Biochemist: The target is an S-protein homolog from Maleae: MAASSSSLIRNSAFLLVLTFLVTVTSTARYVGALHIDVKLTNDLGAGLNLTVHCKSIEDLGVHVVPYNGFYNFTMDLSFFEVPPHYCQFKWKNVTYPWFLIYDQSRDWNLCRNYCPWSIKQQRLCMRTSNSGATKEHCYTWGS

The starting minibinder is: MRRRDDDDDDENRDDIAFLSFLIRETEPRLRQVENGGGSRQQEASIRRQLAQIRALRARKRAQ

Predicted complex (target, then binder):
């Protein structure tokens, strides 16, 4: 009795739910790719710890990164914008002013959702790949 | 017993100062986009960012 009627309704509902789930998971995959990762690698040289302090509307805290190590943070783009992020870098007795590490208008077309930076003594560089070509965007300290 | 901590006041002052820095740095970007340096979507995004930053600063000033 109940199995016969439930079977017909359940099969139709199953098909509709499965079709909806497949569609939803496809679109959710696109939305889920809207996270932006910033990676800051210490390329200063052996024996030099990099102190990184990043801030935006929230303070991301102070992180000490050994040579060849990295610090990364993730920003959620699902709300249509990312506020500017500034970082201050220190090693030994060297301290530089707040640097605009992420600016949506500058960087959206350069690194998309993954923005790897190399922190060096003379400059900092973001590496991007477009159409199979790797490019660097470098900034001199104090510029 | 405790009316106000010196550490809380210093932290709040530092927060307000940094949010003021963010506003000072963000306003020229908005003006550039308003003057044809970007899209309407980019302009709306920067306006929302700026509104969020200003609201947070106002909240901290009221503490």
């Amino acid at each position: 009795m109940a199995a016969s009627s439930s079977s017909l309704i359940r099969n139709s509902a199953f098909l509709l739910v499965l079709t909806f789930l497949v569609t939803v998971t496809s679109t959710a995959r696109y939305v889920g790719a809207l996270h932006i990762d910033v990676k800051l690698t210490n390329d200063l040289g052996a024996g030099l710890n990099l102190t990184v302090h990043c801030k935006s509307i929230e303070d991301l805290g102070v992180h000490v990164v050994p040579y060849n190590g990295f610090y990364n943070f993730t920003m959620d783009l699902s709300f249509f914008e990312v506020p500017p992020h500034y970082c201050q870098f220190k090693w030994k007795n060297v301290t530089y002013p707040w640097f605009l590490i992420y600016d949506q208008s500058r960087d959206w077309n350069l690194c998309r959702n993954y923005c790897p930076w190399s922190i060096k003594q003379q400059r900092l560089c973001m590496r991007t790949s477009n159409s199979g070509a790797t490019k660097e965007h470098c900034y001199t300290w104090g510029s | 017993m405790r009316r106000r901590d010196d550490d809380d006041d210093d932290e709040n002052r530092d927060d307000i100062a940094f949010l003021s820095f963010l506003i000072r740095e963000t306003e020229p970007r908005l003006r550039q986009v308003e003057n044809g340096g970007g899209s309407r979507q980019q302009e709306a995004s920067i306006r929302r960012q700026l509104a969020q930053i200003r609201a947070l600063r106002a909240r901290k000033r009221a503490q």

Structural biologist: All the structures and binding changes here come from computer predictions, and none is a laboratory measurement.

Biochemist: What does T26A do in the binder's first helix?

Structural biologist: It underperforms in silico, so we keep the parent sequence. Thr26 only grazes the target's Pro84, yet with alanine there is no reliable docked model. So slight a contact doesn't explain the loss.

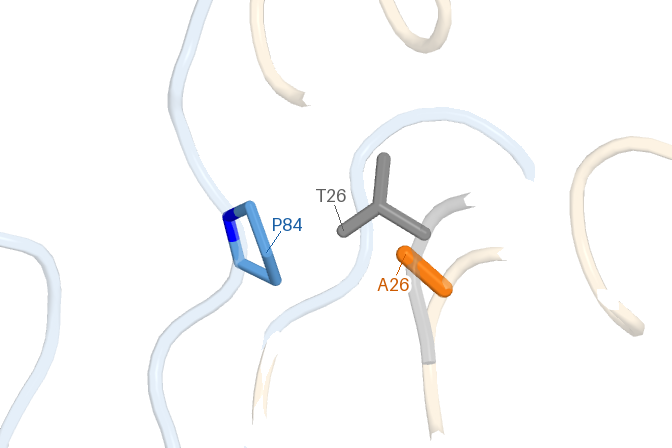
T26A beside the target's Pro84, with the old side chain gray, the new one orange and target residues blue. Dashes in these pictures mark polar contacts in a single prediction; the text goes by what most predictions agree on, which may be fewer bonds.

Biochemist: And L22A, a turn earlier on that helix?

Structural biologist: Computed binding goes down, and the mutant is dropped. Leu22 rests against the target's Ser56 and Tyr86, whereas the alanine mutant finds no convincing placement. A methyl group is probably too small to cover that surface.

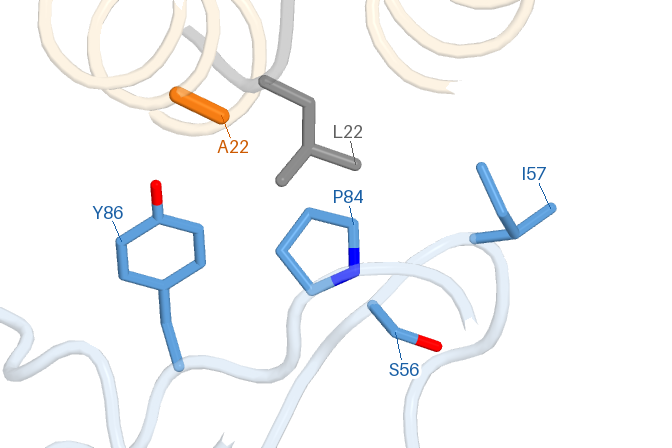
L22A with the target's Ser56, Ile57, Pro84 and Tyr86.

Biochemist: What about L22F at the same position?

Structural biologist: Computed binding goes up sharply, making this the parent sequence. Phe22 keeps the target's Ser56 and Tyr86 and also reaches Pro84, so a broad ring seems to fill the space better. The binder's Asp15 gains a salt bridge to the target's Lys55, and its Phe18 meets Tyr86. The binder's Arg29, Arg48 and Gln49 lose interactions, evidently at tolerable cost.

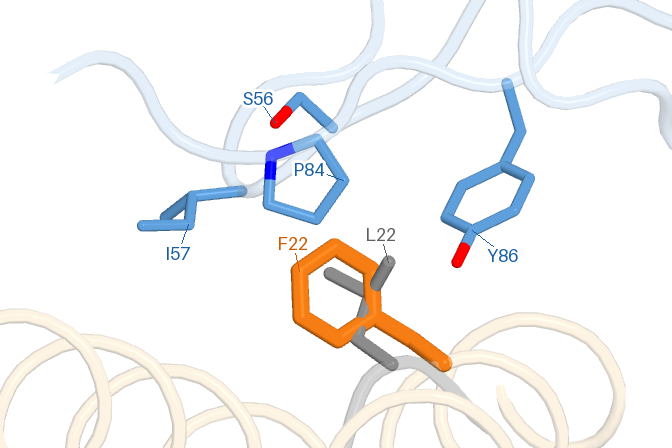
L22F with the target's Ser56, Ile57, Pro84 and Tyr86.

Biochemist: How does Q49F fare on the second helix?

Structural biologist: It underperforms in silico and is set aside. Gln49 lies against the target's Ile57 and Pro83. Phenylalanine covers the target's loop from Glu81 to Pro84 but leaves Ile57. That lost contact may matter, even though the binder's Arg48 regains a salt bridge to Glu81.

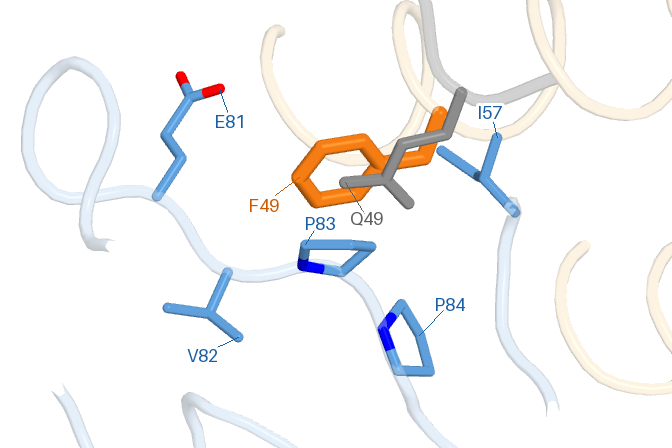
Q49F with the target's Ile57, Glu81, Val82, Pro83 and Pro84.

Biochemist: Suppose we combine D15E, F21N and Q52E?

Structural biologist: Computed binding falls steeply, so none is kept. In the parent sequence, Asp15 pairs with the target's Lys55, Phe21 sits against its Tyr86 and Trp98, and Gln52 touches its Ile57. The mutant has no dependable pose. Small, polar asparagine could be a poor partner for those aromatic rings, but no replacement can be singled out.

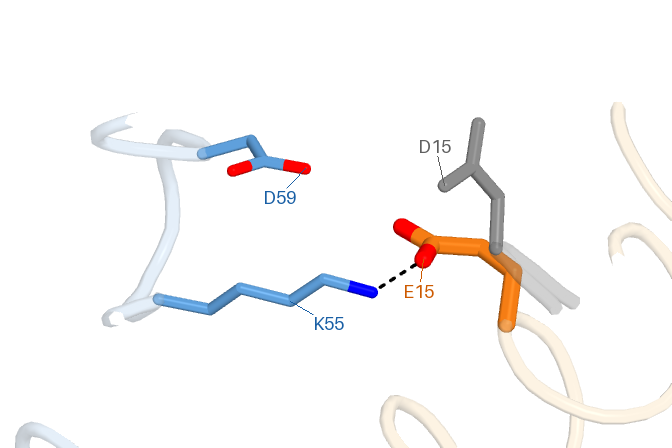
D15E with the target's Lys55 and Asp59.

Biochemist: What happens with Q42E?

Structural biologist: Computed binding hardly moves, and the parent sequence stays. Gln42 just brushes the target's Glu81, and glutamate makes no lasting contact. A few contacts shift elsewhere, but this position seems to contribute little.

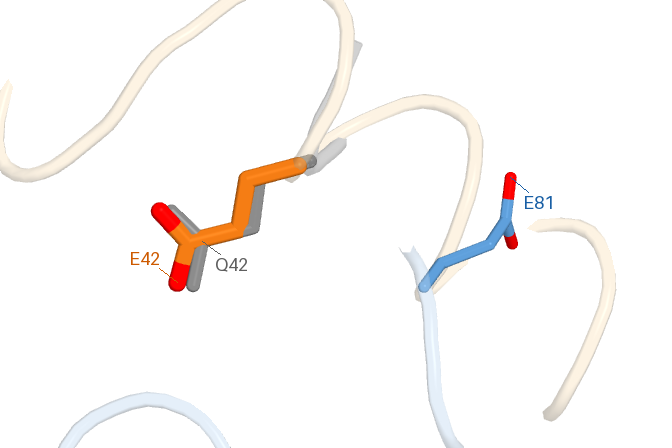
Q42E near the target's Glu81.

Biochemist: And D14E, Q41R and S45A together?

Structural biologist: This mutant outperforms in silico, and all three are carried forward. The binder's position 14 loses a faint touch on the target's Lys55, position 41 has no steady contact either way, and Ala45 lies against the target's Glu81 as serine did. The contacts don't explain the gain. Alanine favors helices more than serine does, but its share is unknown.

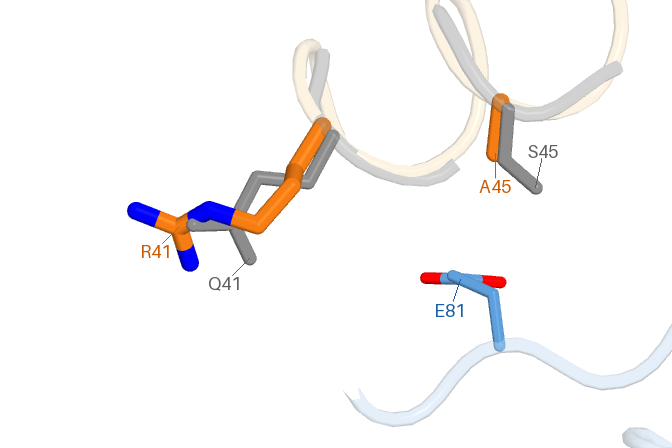
S45A and Q41R with the target's Glu81.

Biochemist: What does Q49F do in this new background?

Structural biologist: It underperforms by a wide margin in silico and is discarded. Gln49 here touches the target's Pro83, while the phenylalanine mutant cannot be placed with confidence. The contacts don't show why the penalty is larger now.

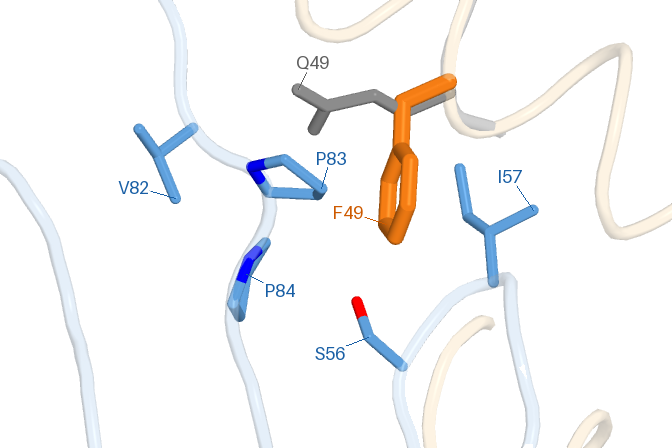
Q49F laid onto the parent sequence's pose, with the target's Ser56, Ile57, Val82, Pro83 and Pro84.

Biochemist: How about R3P with L56K?

Structural biologist: Computed binding goes up, and both join the parent sequence. Position 3, in a binder loop, has no stable target contact before or after. Leu56 merely skims the target's Ile57, but Lys56 hydrogen-bonds to that residue's backbone and forms a salt bridge with the target's Glu58. A long, positive side chain suits this acidic loop and is the likelier cause, though it isn't tested alone.

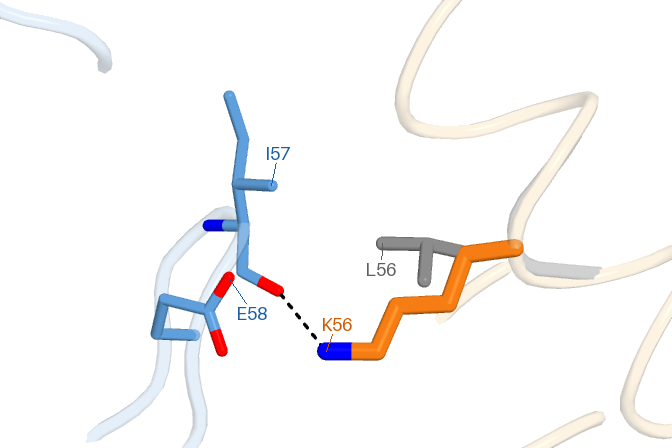
L56K with the target's Ile57 and Glu58.

Biochemist: What comes of R29P in the first helix?

Structural biologist: There is a large drop in computed binding, so arginine stays. Arg29 leans on the target's Pro84, and with proline no credible complex emerges. Proline lacks the backbone hydrogen that a helix needs for bonding, so it may distort the helix as well as remove a contact.

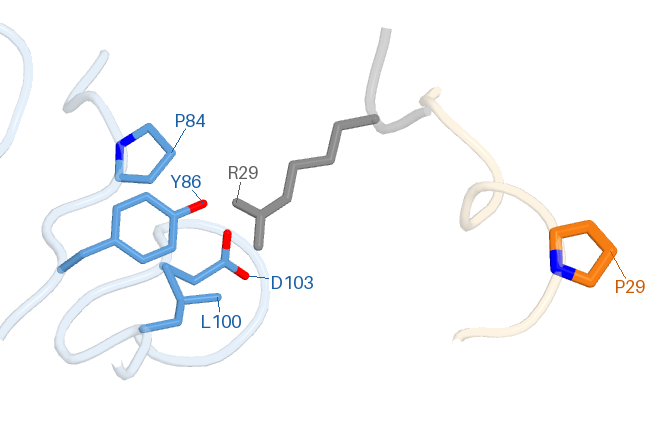
R29P laid onto the parent sequence's pose, with the target's Pro84, Tyr86, Leu100 and Asp103.

Biochemist: And Q49W?

Structural biologist: Tryptophan outperforms in silico and enters the parent sequence. Gln49 touches the target's Ile57 and Pro83, and Trp49 holds both while adding Glu81, Val82 and Pro84. Its double ring apparently spans the two target loops, which phenylalanine does not manage. The binder's Arg41 also settles against the target's Phe80 and Glu81, and its Gln42 against Glu81.

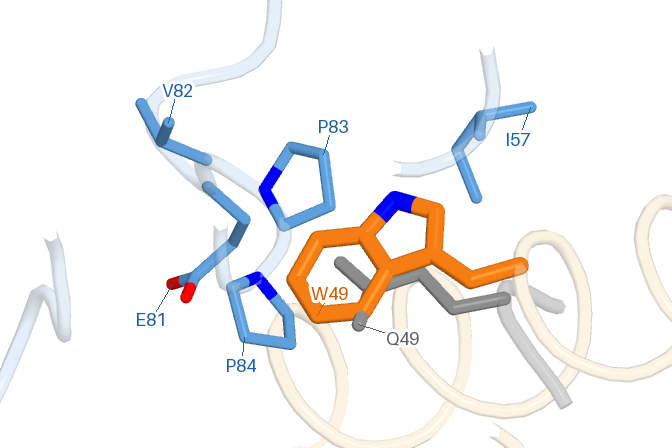
Q49W with the target's Ile57, Glu81, Val82, Pro83 and Pro84.

Biochemist: What if E14Y, I53N and K56F come together?

Structural biologist: Computed binding plunges, and we keep none of them. Beforehand, Glu14 scarcely meets the target's Lys55, Ile53 rests on its Ile57, and Lys56 bonds to the Ile57 backbone and Glu58. Afterward there is no trustworthy pose. Asparagine is less hydrophobic than isoleucine, and phenylalanine cannot make lysine's polar bonds, so either could contribute, as could the tyrosine.

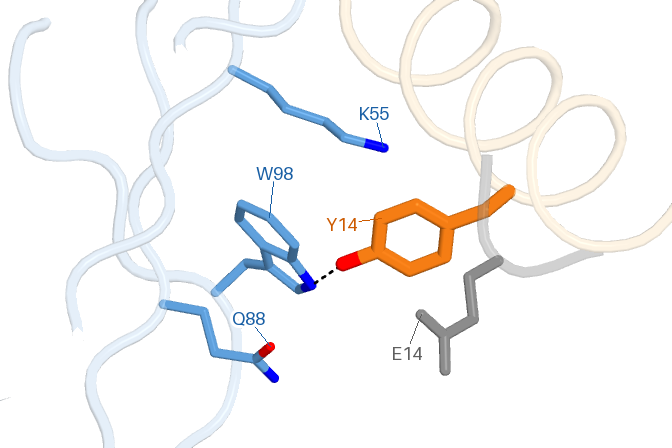
E14Y with the target's Lys55, Gln88 and Trp98.

Biochemist: Does F18Y change anything?

Structural biologist: It performs about the same in silico, so phenylalanine remains. Both rings nestle against the target's Lys55, Tyr86 and Trp98. Tyrosine adds hydrogen bonds to the backbone of the target's Lys55 and Ser56, while the binder's Phe22 loses Ser56. These changes may cancel, since a new hydrogen bond must also pay for the water it displaces.

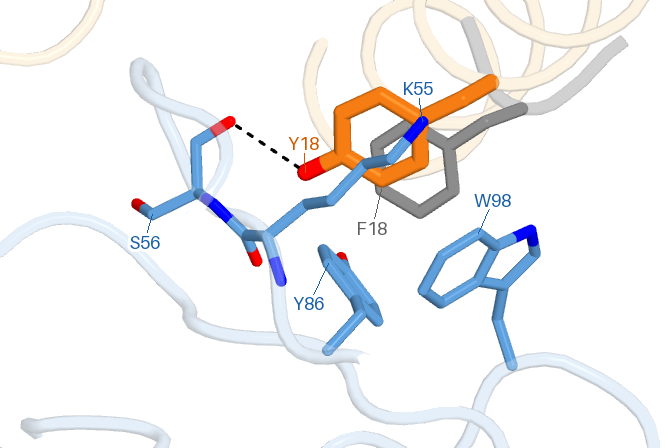
F18Y with the target's Lys55, Ser56, Tyr86 and Trp98.

Biochemist: How do F22I, E25D and Q52R fare as a set?

Structural biologist: They underperform heavily in silico and are left behind. Ile22 retains the target's Ser56 and Tyr86 but gives up the Ile57 and Pro84 contacts of Phe22. Asp25 hydrogen-bonds to the target's Tyr86, which Glu25 hardly reaches, and Arg52 stays on Ile57 while adding a salt bridge to Glu58. Losing the ring plausibly outweighs those polar gains, though the effects aren't separated.

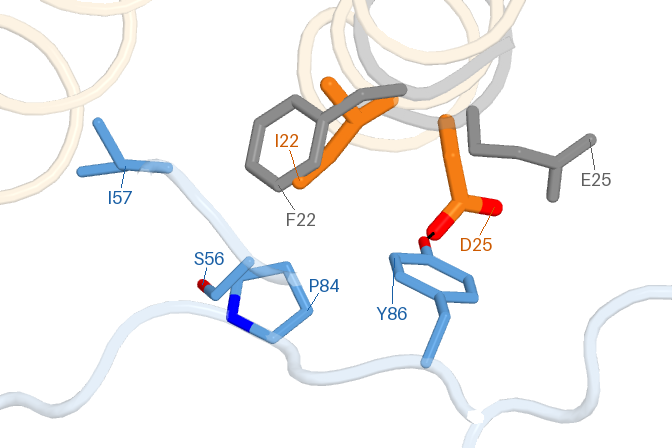
F22I and E25D with the target's Ser56, Ile57, Pro84 and Tyr86.

Biochemist: And D15E, F22A and W49H?

Structural biologist: Computed binding goes down a long way, leaving the parent sequence in place. Glu15 pairs with the target's Lys55 just as aspartate does. Ala22, however, loses every steady contact of Phe22, and His49 reaches only the target's Ile57 and Pro84, letting go of Glu81, Val82 and Pro83. Shrinking both large side chains is the probable cause.

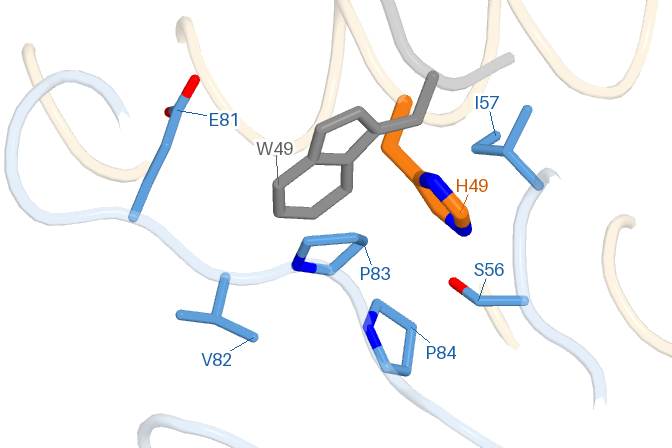
W49H with the target's Ser56, Ile57, Glu81, Val82, Pro83 and Pro84.

Biochemist: What does F21L do?

Structural biologist: Computed binding is essentially unchanged, and we stay with Phe21. Leucine touches the target's Tyr86 and Trp98 as phenylalanine does, suggesting that a sizeable hydrophobic group is enough here.

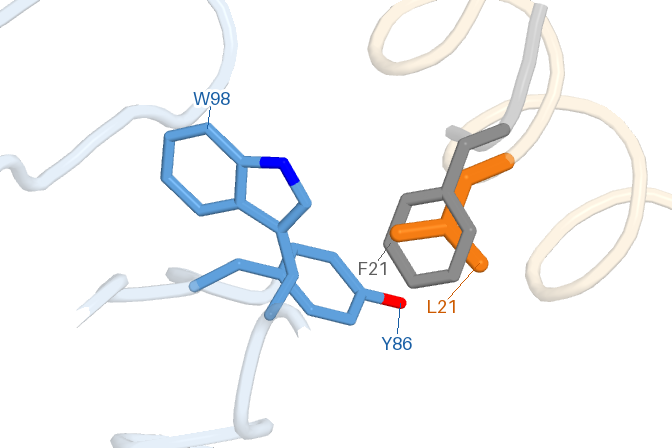
F21L with the target's Tyr86 and Trp98.

Biochemist: And Q42F?

Structural biologist: It comes out level in silico and isn't adopted. Gln42 lies against the target's Glu81, which phenylalanine only grazes, and the binder's Arg41 loses the target's Phe80 while its Glu25 regains Tyr86. A ring seems to find little to grip here.

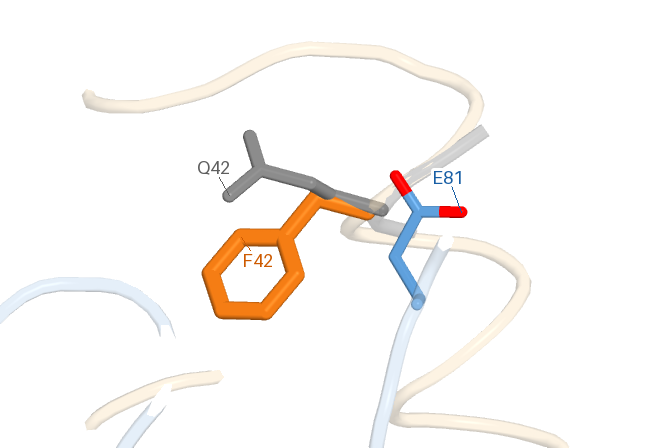
Q42F near the target's Glu81.

Biochemist: Which design is best overall?

Structural biologist: The one carrying R3P, D14E, L22F, Q41R, S45A, Q49W and L56K, which far outperforms the start in silico and has a confidently predicted interface: MRPRDDDDDDENREDIAFLSFFIRETEPRLRQVENGGGSRRQEAAIRRWLAQIRAKRARKRAQ

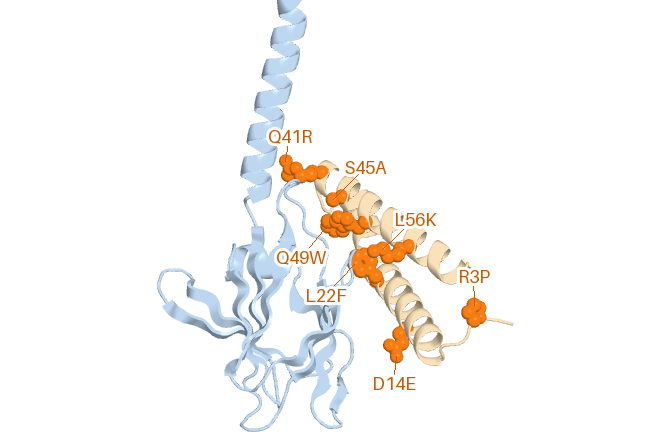
The whole final complex, with the target pale blue, the binder pale orange and side chains that differ from the start as orange spheres.

Biochemist: So what does this target want from a binder?

Structural biologist: The predictions favor a large aromatic side chain on each helix: Phe22 against the target's Ser56, Ile57, Pro84 and Tyr86, and Trp49 spanning its Ile57 and the loop from Glu81 to Pro84. Binder positions 18 and 21 cover the target's Tyr86 and Trp98, with phenylalanine or tyrosine at 18 and phenylalanine or leucine at 21. The binder's Gln52 and Ile53 add to the packing around Ile57.

Around that core, the favored design matches charges: its Asp15 with the target's Lys55, its Arg29 with Asp103, and its Lys56 with Glu58. Binder position 42 tolerates quite different side chains.

The predictions argue against smaller residues at 22, phenylalanine at 49, alanine at 26 and proline at 29. Polar replacements at 21 or 53 and removal of Lys56 also look risky, though they appear only in combinations. Extra hydrogen bonds or salt bridges do not seem to make up for lost aromatic packing.